Nanobody mutants against a bacterial DUF5615 domain-containing protein

The target is a DUF5615 domain-containing protein from bacteria, with this sequence: MSFLRRSWKKLRIVVDENVDYRIMKYLRNEGFNIISVLEDYRSISDQAVLSLAKEKGALILTEDKDFGGWVFSYKEKNIGIIFLRYKPNEIKEISHTLLRLLQKYGSALTKKFTVIRANKIRIRELL

The starting nanobody, numbered sequentially along its chain like the target, is: QVQLVESGGALVQPGGSLRLSCAASGFTSDFSDTRWYRQAPGKEREWVATISDGGSYTAYEDSVKGRFTISRDDARNTVYLQMNSLKPEDTAVYYCAKLVQEGPELEFDWSWGQGTQVTVSS

Co-folded model of the target and the binder:
Amino acid sequence: MSFLRRSWKKLRIVVDENVDYRIMKYLRNEGFNIISVLEDYRSISDQAVLSLAKEKGALILTEDKDFGGWVFSYKEKNIGIIFLRYKPNEIKEISHTLLRLLQKYGSALTKKFTVIRANKIRIRELL
Amino acid sequence: QVQLVESGGALVQPGGSLRLSCAASGFTSDFSDTRWYRQAPGKEREWVATISDGGSYTAYEDSVKGRFTISRDDARNTVYLQMNSLKPEDTAVYYCAKLVQEGPELEFDWSWGQGTQVTVSS
Repeated sequence: MSFLRRSWKKLRIVVDENVDYRIMKYLRNEGFNIISVLEDYRSISDQAVLSLAKEKGALILTEDKDFGGWVFSYKEKNIGIIFLRYKPNEIKEISHTLLRLLQKYGSALTKKFTVIRANKIRIRELL
Repeated sequence: QVQLVESGGALVQPGGSLRLSCAASGFTSDFSDTRWYRQAPGKEREWVATISDGGSYTAYEDSVKGRFTISRDDARNTVYLQMNSLKPEDTAVYYCAKLVQEGPELEFDWSWGQGTQVTVSS
């Protein structure tokens, strides 16, 4: 039996260099359109990651707390950002949480600021 | 609001089997994954297994893979954890947790049950 997803299939995700590679690989193996900074753009600045995501119409996935402050300082309102917050022993747990959220609500996360913890998800307008 | 009640915990000999139940009542959203956790005395609570709200995804912690099976019965609004080949190290309080949407916005918290004690004693 084949399950086809429609709403998230066109979603592009720029995965910042600081995201655990296992999480990036998990999402790619599940069929997401992943643009990996680590693989393709290594050592680019946060400004460059933002510019890349804007160019590709992509969500940004990051673990860097300072990235959010930087984006707010430049008042960028057209890019969705997902911050992952987890302990090392929670990688499988956070990966499943992230996958399920993206599959169900990925397109609704555009232009939003999302914090994902193993046991909590908070989504805010960028304003 | 969702309320979760675990049941099925018991004292069992090594090699035995138990089935835990997590019965949910109250409002649940379309995005309402269920997890089992366990906490042994003196240890941190650890994730055991997950099942998605549609049942299409299951995942297990490595130490229980092949021995434990998570499943769901939508008619009874219940999630099960079938535990086979039990070992003394499986002794813990087992908790279920359900991801619950808070209001109309996309904000989610895990709601927890009270736990059920599983004891595997030689």

All structures and binding outcomes here are computed predictions, and none comes from an experiment.

The first mutant is Y57F, in CDR2, and predicted binding is stronger than for the starting design. Tyrosine and phenylalanine both rest against H96, L99 and R100 on a target helix. The contacts stay the same, which suggests that the ring does the work and the hydroxyl may only be costly to shield from water. This mutant becomes the current lead.

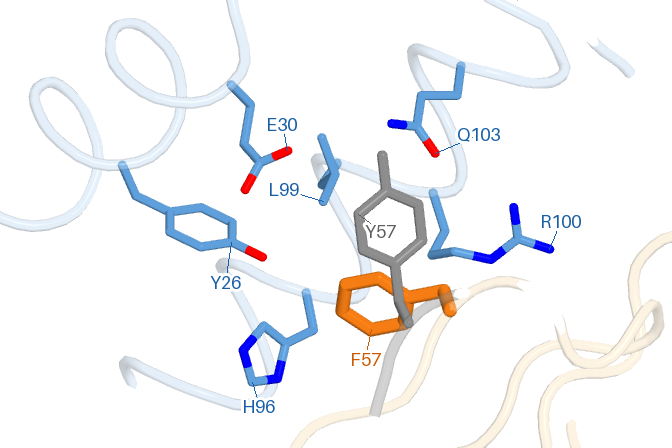
Y57F beside target H96, L99 and R100, with the old side chain in gray, the new one in orange and target residues in blue. Throughout, dashed lines are the polar contacts of just the one model drawn; the discussion ignores those that don't recur across predictions.

With R35L, in CDR1, predicted binding is much weaker. The arginine forms a salt bridge with target E93, lies against it, and hydrogen bonds to its backbone and to target T97. A leucine side chain can make none of these polar bonds, a likely reason why the mutant cannot be placed reliably on the target.

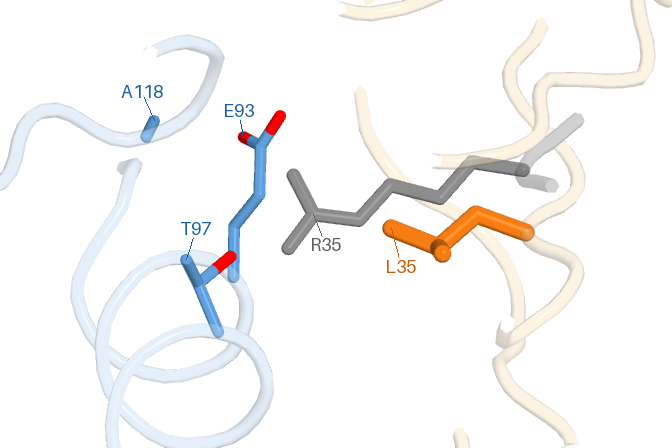
R35L with target residues E93, T97 and A118.

D109Q, in CDR3, is predicted to improve binding. The aspartate forms a salt bridge with target R122, whereas glutamine only brushes target N119 and K120. A backbone hydrogen bond from binder F108 to R122 also disappears, so the contacts do not account for the gain. The current lead is now Y57F+D109Q.

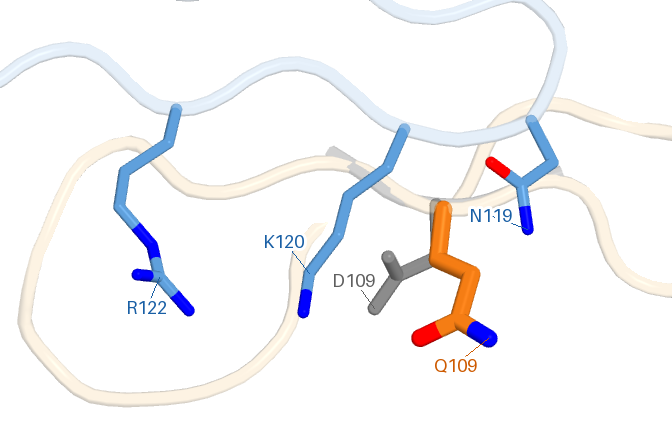
D109Q near target residues N119, K120 and R122.

The CDR1 mutation D30R leaves predicted binding essentially unchanged. Position 30 hydrogen bonds to target K104 through its backbone, and arginine keeps that bond. Since reversing the charge has so little effect, the aspartate's charge probably contributes little, even beside a lysine. The current lead keeps D30.

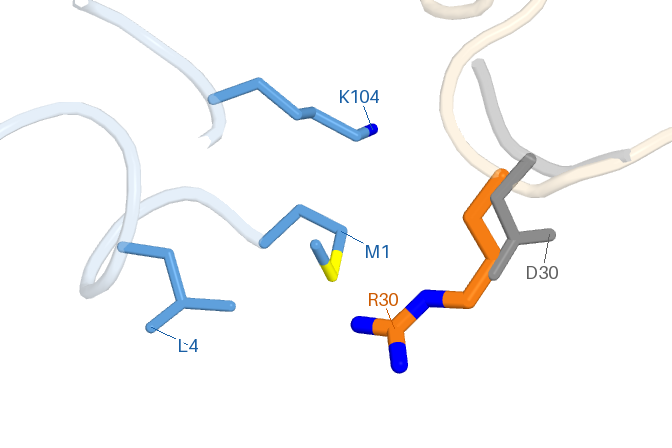
D30R with M1, L4 and K104 of the target.

R35Q sharply reduces predicted binding. The arginine's bonds to target E93 and T97 give way to a complex with no dependable arrangement. Glutamine can donate hydrogen bonds, but it is shorter and uncharged, so polarity alone appears insufficient at a site built around a glutamate.

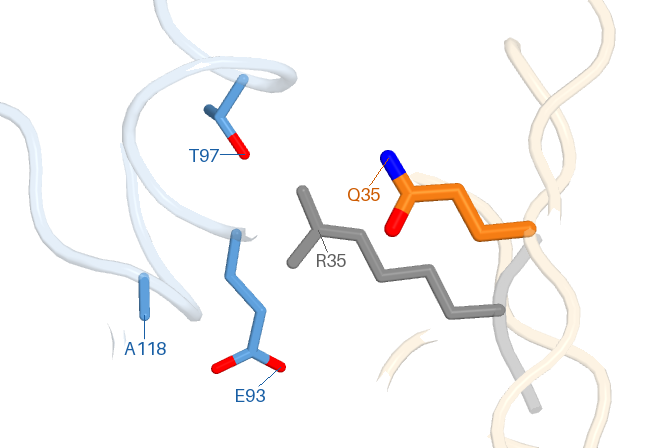
R35Q alongside target E93, T97 and A118.

Predicted binding is far weaker for F31D, in CDR1. The phenylalanine sits among target R100, L101, K104, Y105 and I121, where hydrophobic side chains and the carbon stems of basic residues offer a ring a largely nonpolar surface. With aspartate, the binder's placement is uncertain. A short, charged group plausibly leaves that surface unfilled and is costly to bury.

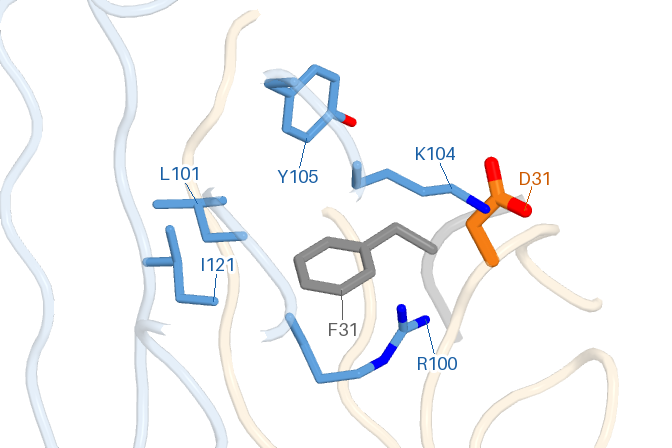
F31D laid onto the earlier design's pose, among target R100, L101, K104, Y105 and I121.

The modelled interface deteriorates with D30I. The backbone hydrogen bond to target K104 survives, but the neighbouring binder residue F31 loses its contact with target I121. Because arginine is tolerated here, loss of the negative charge is an unlikely cause. The hydrophobic, beta-branched isoleucine may instead shift the loop that positions F31.

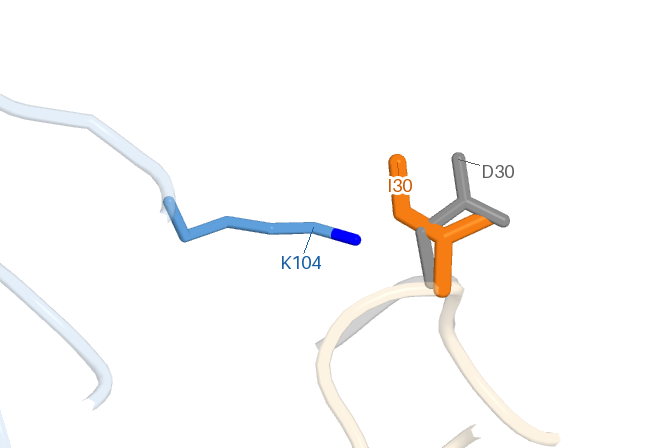
D30I next to target K104.

F31I is predicted to impair binding severely. Phenylalanine spans the target patch around L101, Y105 and I121, while the isoleucine mutant has no well-defined bound position. Hydrophobicity alone seems not to be enough, and the patch probably needs the reach and flat face of the ring.

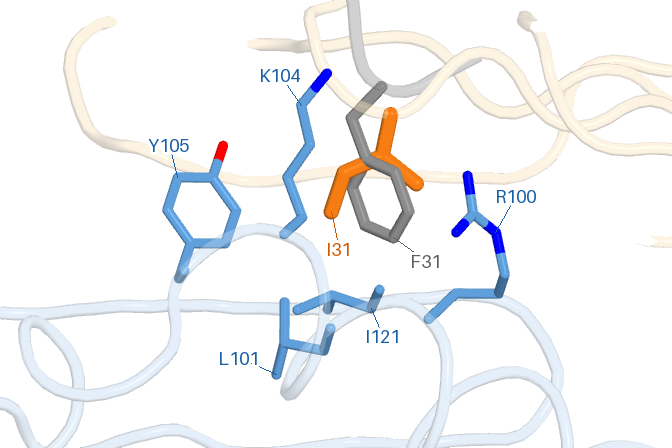
F31I among target residues R100, L101, K104, Y105 and I121.

For D30Q, predicted binding is about the same as for the current lead. Glutamine preserves the backbone hydrogen bond to target K104. Together with the arginine and isoleucine results, this suggests that position 30 accepts polar side chains whatever their charge. The mutation is not carried forward.

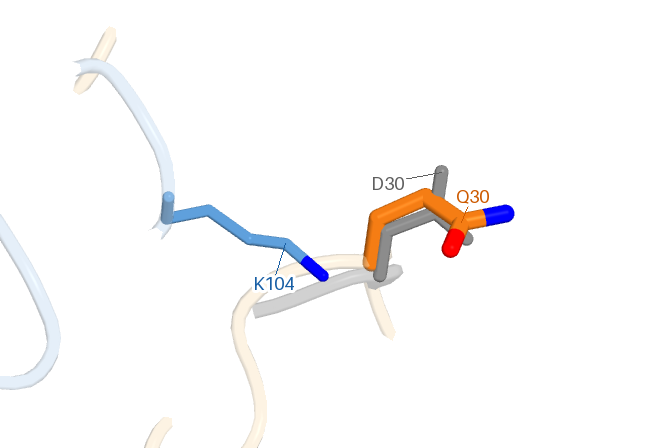
D30Q and the target residue K104.

F31Y makes predicted binding much weaker. Tyrosine keeps the ring that nestles against target R100, L101, K104, Y105 and I121, yet no convincing complex emerges. The only difference is a hydroxyl at the ring's tip, so the site may lack either the room or a hydrogen-bonding partner for it. F31 stays.

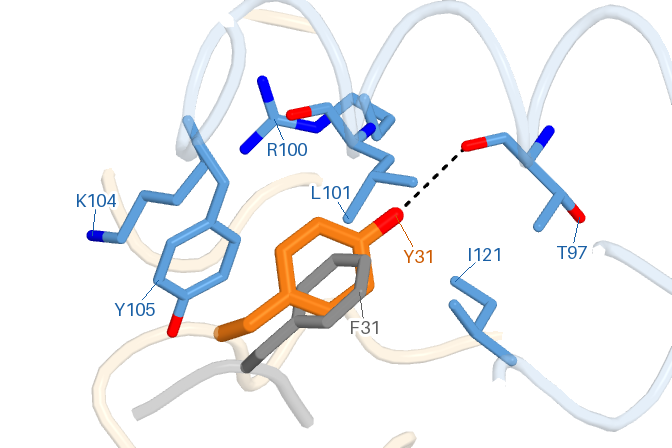
F31Y with target T97, R100, L101, K104, Y105 and I121.

With E102L, in CDR3, the modelled interface improves. The glutamate has no persistent contact with the target, and leucine only grazes target K120, so direct contacts explain little. Leucine might favor a suitable loop shape or cover some of the lysine's carbon stem, though both ideas are conjecture. The current lead becomes Y57F+E102L+D109Q.

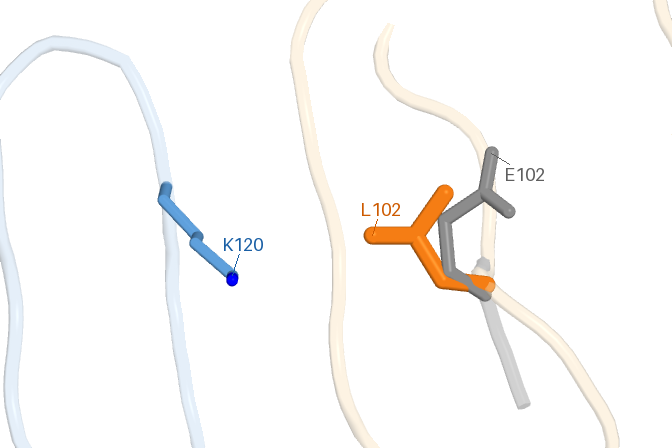
E102L beside target K120.

Predicted binding is reduced by F57M, in CDR2. Phenylalanine covers target H96, L99 and R100, whereas methionine keeps only the contact with R100. Tyrosine covers the same residues as phenylalanine, so a broad, rigid ring appears to suit this helix surface better than a flexible nonpolar chain.

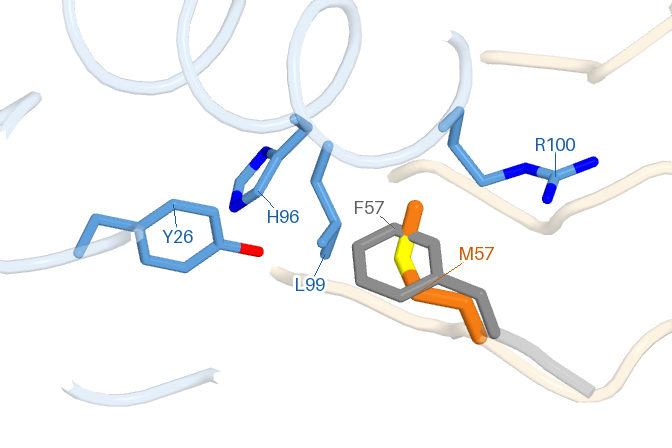
F57M with target residues Y26, H96, L99 and R100.

D33V, in CDR1, greatly weakens predicted binding. The aspartate lies against target R100 and forms a salt bridge with it, and with valine the binder is no longer placed with confidence. R100 is also flanked by binder F31, S52 and F57, so it plausibly needs a countercharge close by, which valine cannot supply.

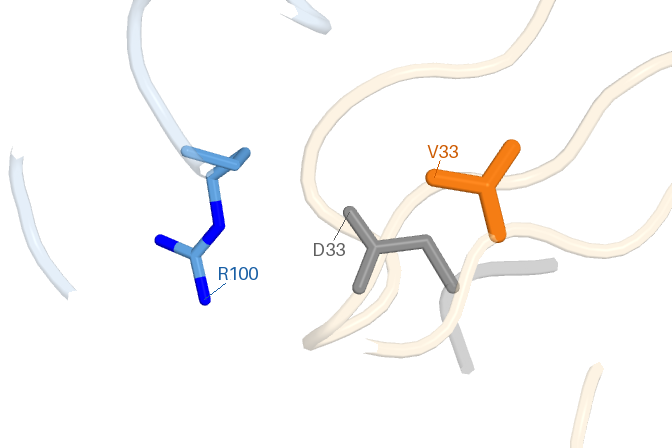
D33V next to target R100.

S52Q, in CDR2, is predicted to impair binding. Both side chains touch target R100, but the surroundings change. Binder D30 and D53 lose their hydrogen bond and salt bridge, respectively, to target K104, and binder F31 loses touch with target I121, while binder R35 gains packing against target E93. The longer glutamine may push CDR1 and CDR2 out of position.

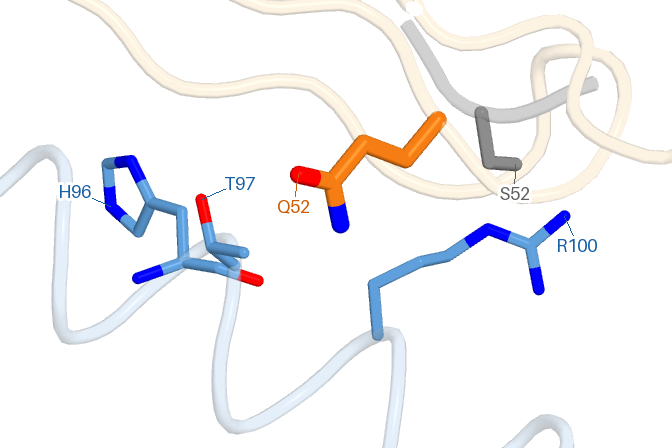
S52Q near H96, T97 and R100 of the target.

The modelled interface deteriorates greatly with R35G. Glycine makes no lasting contact with the target, so the salt bridge to target E93 and the hydrogen bonds to its backbone and to T97 are gone. A new contact between binder F108 and target Y105 does not compensate. As with leucine and glutamine, the likely deficit is arginine's combination of length, charge and hydrogen bond donors.

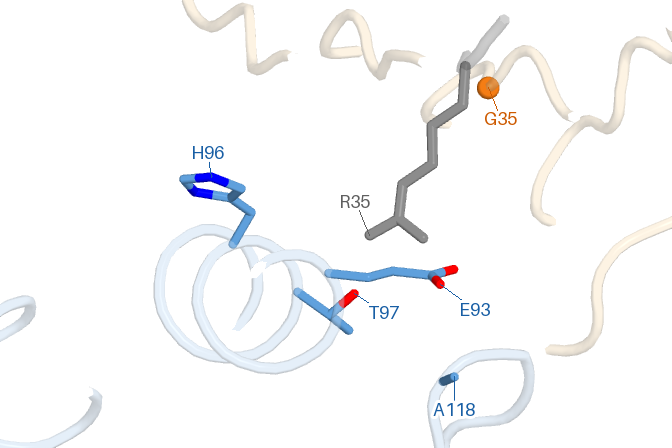
R35G with target residues E93, H96, T97 and A118.

For S52Y, predicted binding is far weaker. Tyrosine still touches target R100, as serine does, and the only contact lost is a salt bridge between binder E107 and target R124, which hardly explains so large a drop. The penalty grows from glutamine to tyrosine, suggesting that space at position 52 is limited.

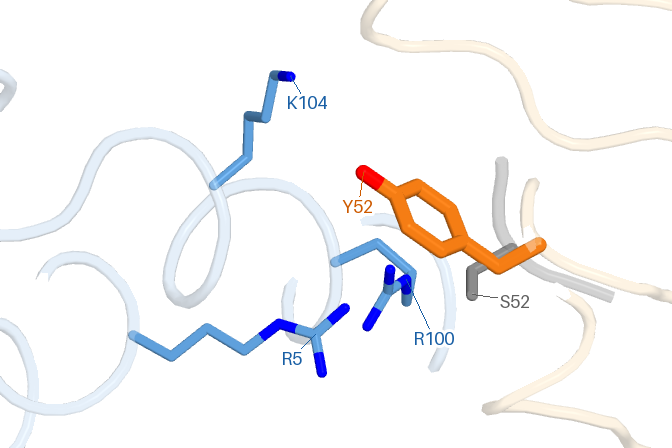
S52Y alongside target R5, R100 and K104.

L102I, in CDR3, makes no clear difference to predicted binding. Isoleucine, like leucine, has only a glancing contact with target K120, and either aliphatic shape seems acceptable. The salt bridge from binder E107 to target R124 is lost here too, at no evident cost, which suggests that it is dispensable. The current lead keeps L102.

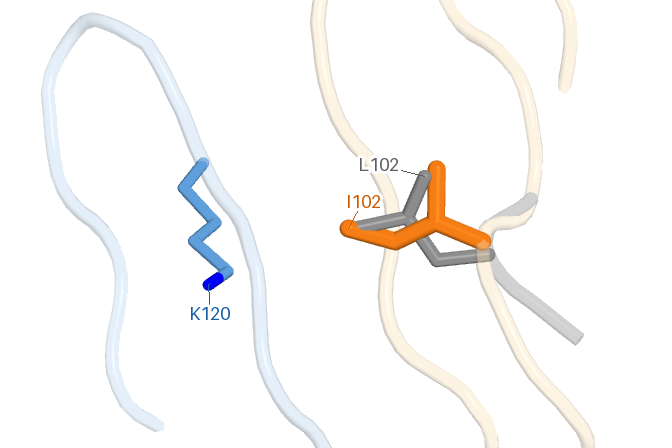
L102I and the target residue K120.

Predicted binding holds roughly steady with W110Y, in CDR3. Tyrosine keeps both the packing against target N119 and the main-chain hydrogen bond with it, but lacks tryptophan's hydrogen bond to the backbone of target A118. Binder R35 gains a bond to that backbone and packs against target E93, which may offset the loss. W110 is retained.

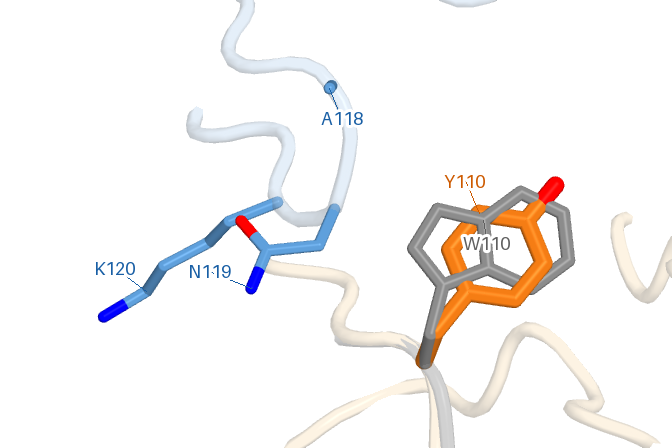
W110Y with target residues A118, N119 and K120.

The best design overall is Y57F+E102L+D109Q. Its predicted binding is much stronger than that of the starting design, and its interface is modelled with moderate confidence.

Its sequence is: QVQLVESGGALVQPGGSLRLSCAASGFTSDFSDTRWYRQAPGKEREWVATISDGGSFTAYEDSVKGRFTISRDDARNTVYLQMNSLKPEDTAVYYCAKLVQLGPELEFQWSWGQGTQVTVSS

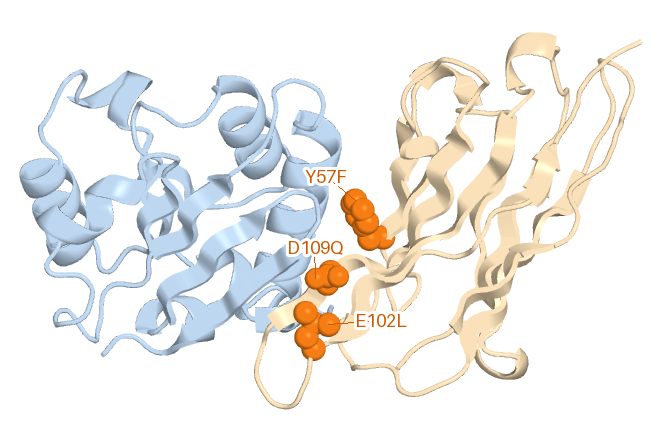
The whole final complex, with the target in pale blue, the binder in pale orange and the side chains of Y57F+E102L+D109Q as orange spheres.

The predictions favor a binder that meets the target's helical surface with closely matched side chains. Binder F31, D33 and R35 appear to carry the interface, since every replacement tried there greatly reduces predicted binding. Position 31 needs a plain phenyl ring for the patch around target L101, Y105 and I121. Position 33 favors an acid facing target R100, and position 35 an arginine reaching target E93 and T97. In CDR2, position 52 does best as a small serine, and position 57 as a phenylalanine lying across target H96, L99 and R100. Binder Y37, W47, D53 and D62 add further contacts, but no mutant tests them.

The binder's CDR3 runs along a target strand and the loop before it, with L106, F108 and W110 making main-chain hydrogen bonds to target I123, I121 and N119. The side chains tested in this loop allow more freedom. The predictions prefer leucine or isoleucine to glutamate at binder position 102 and glutamine to aspartate at 109, and they accept tryptophan or tyrosine at 110. A modelled salt bridge is therefore not always worth keeping, as replacing binder D109 improves predicted binding while replacing D33 severely impairs it.

The changes to avoid in the binder, according to the predictions, are removing the charge at 33 or 35, altering the ring at 31 even by a hydroxyl, adding bulk at 52, trading the ring at 57 for a flexible chain, and putting isoleucine at 30, where the polar residues tried are interchangeable.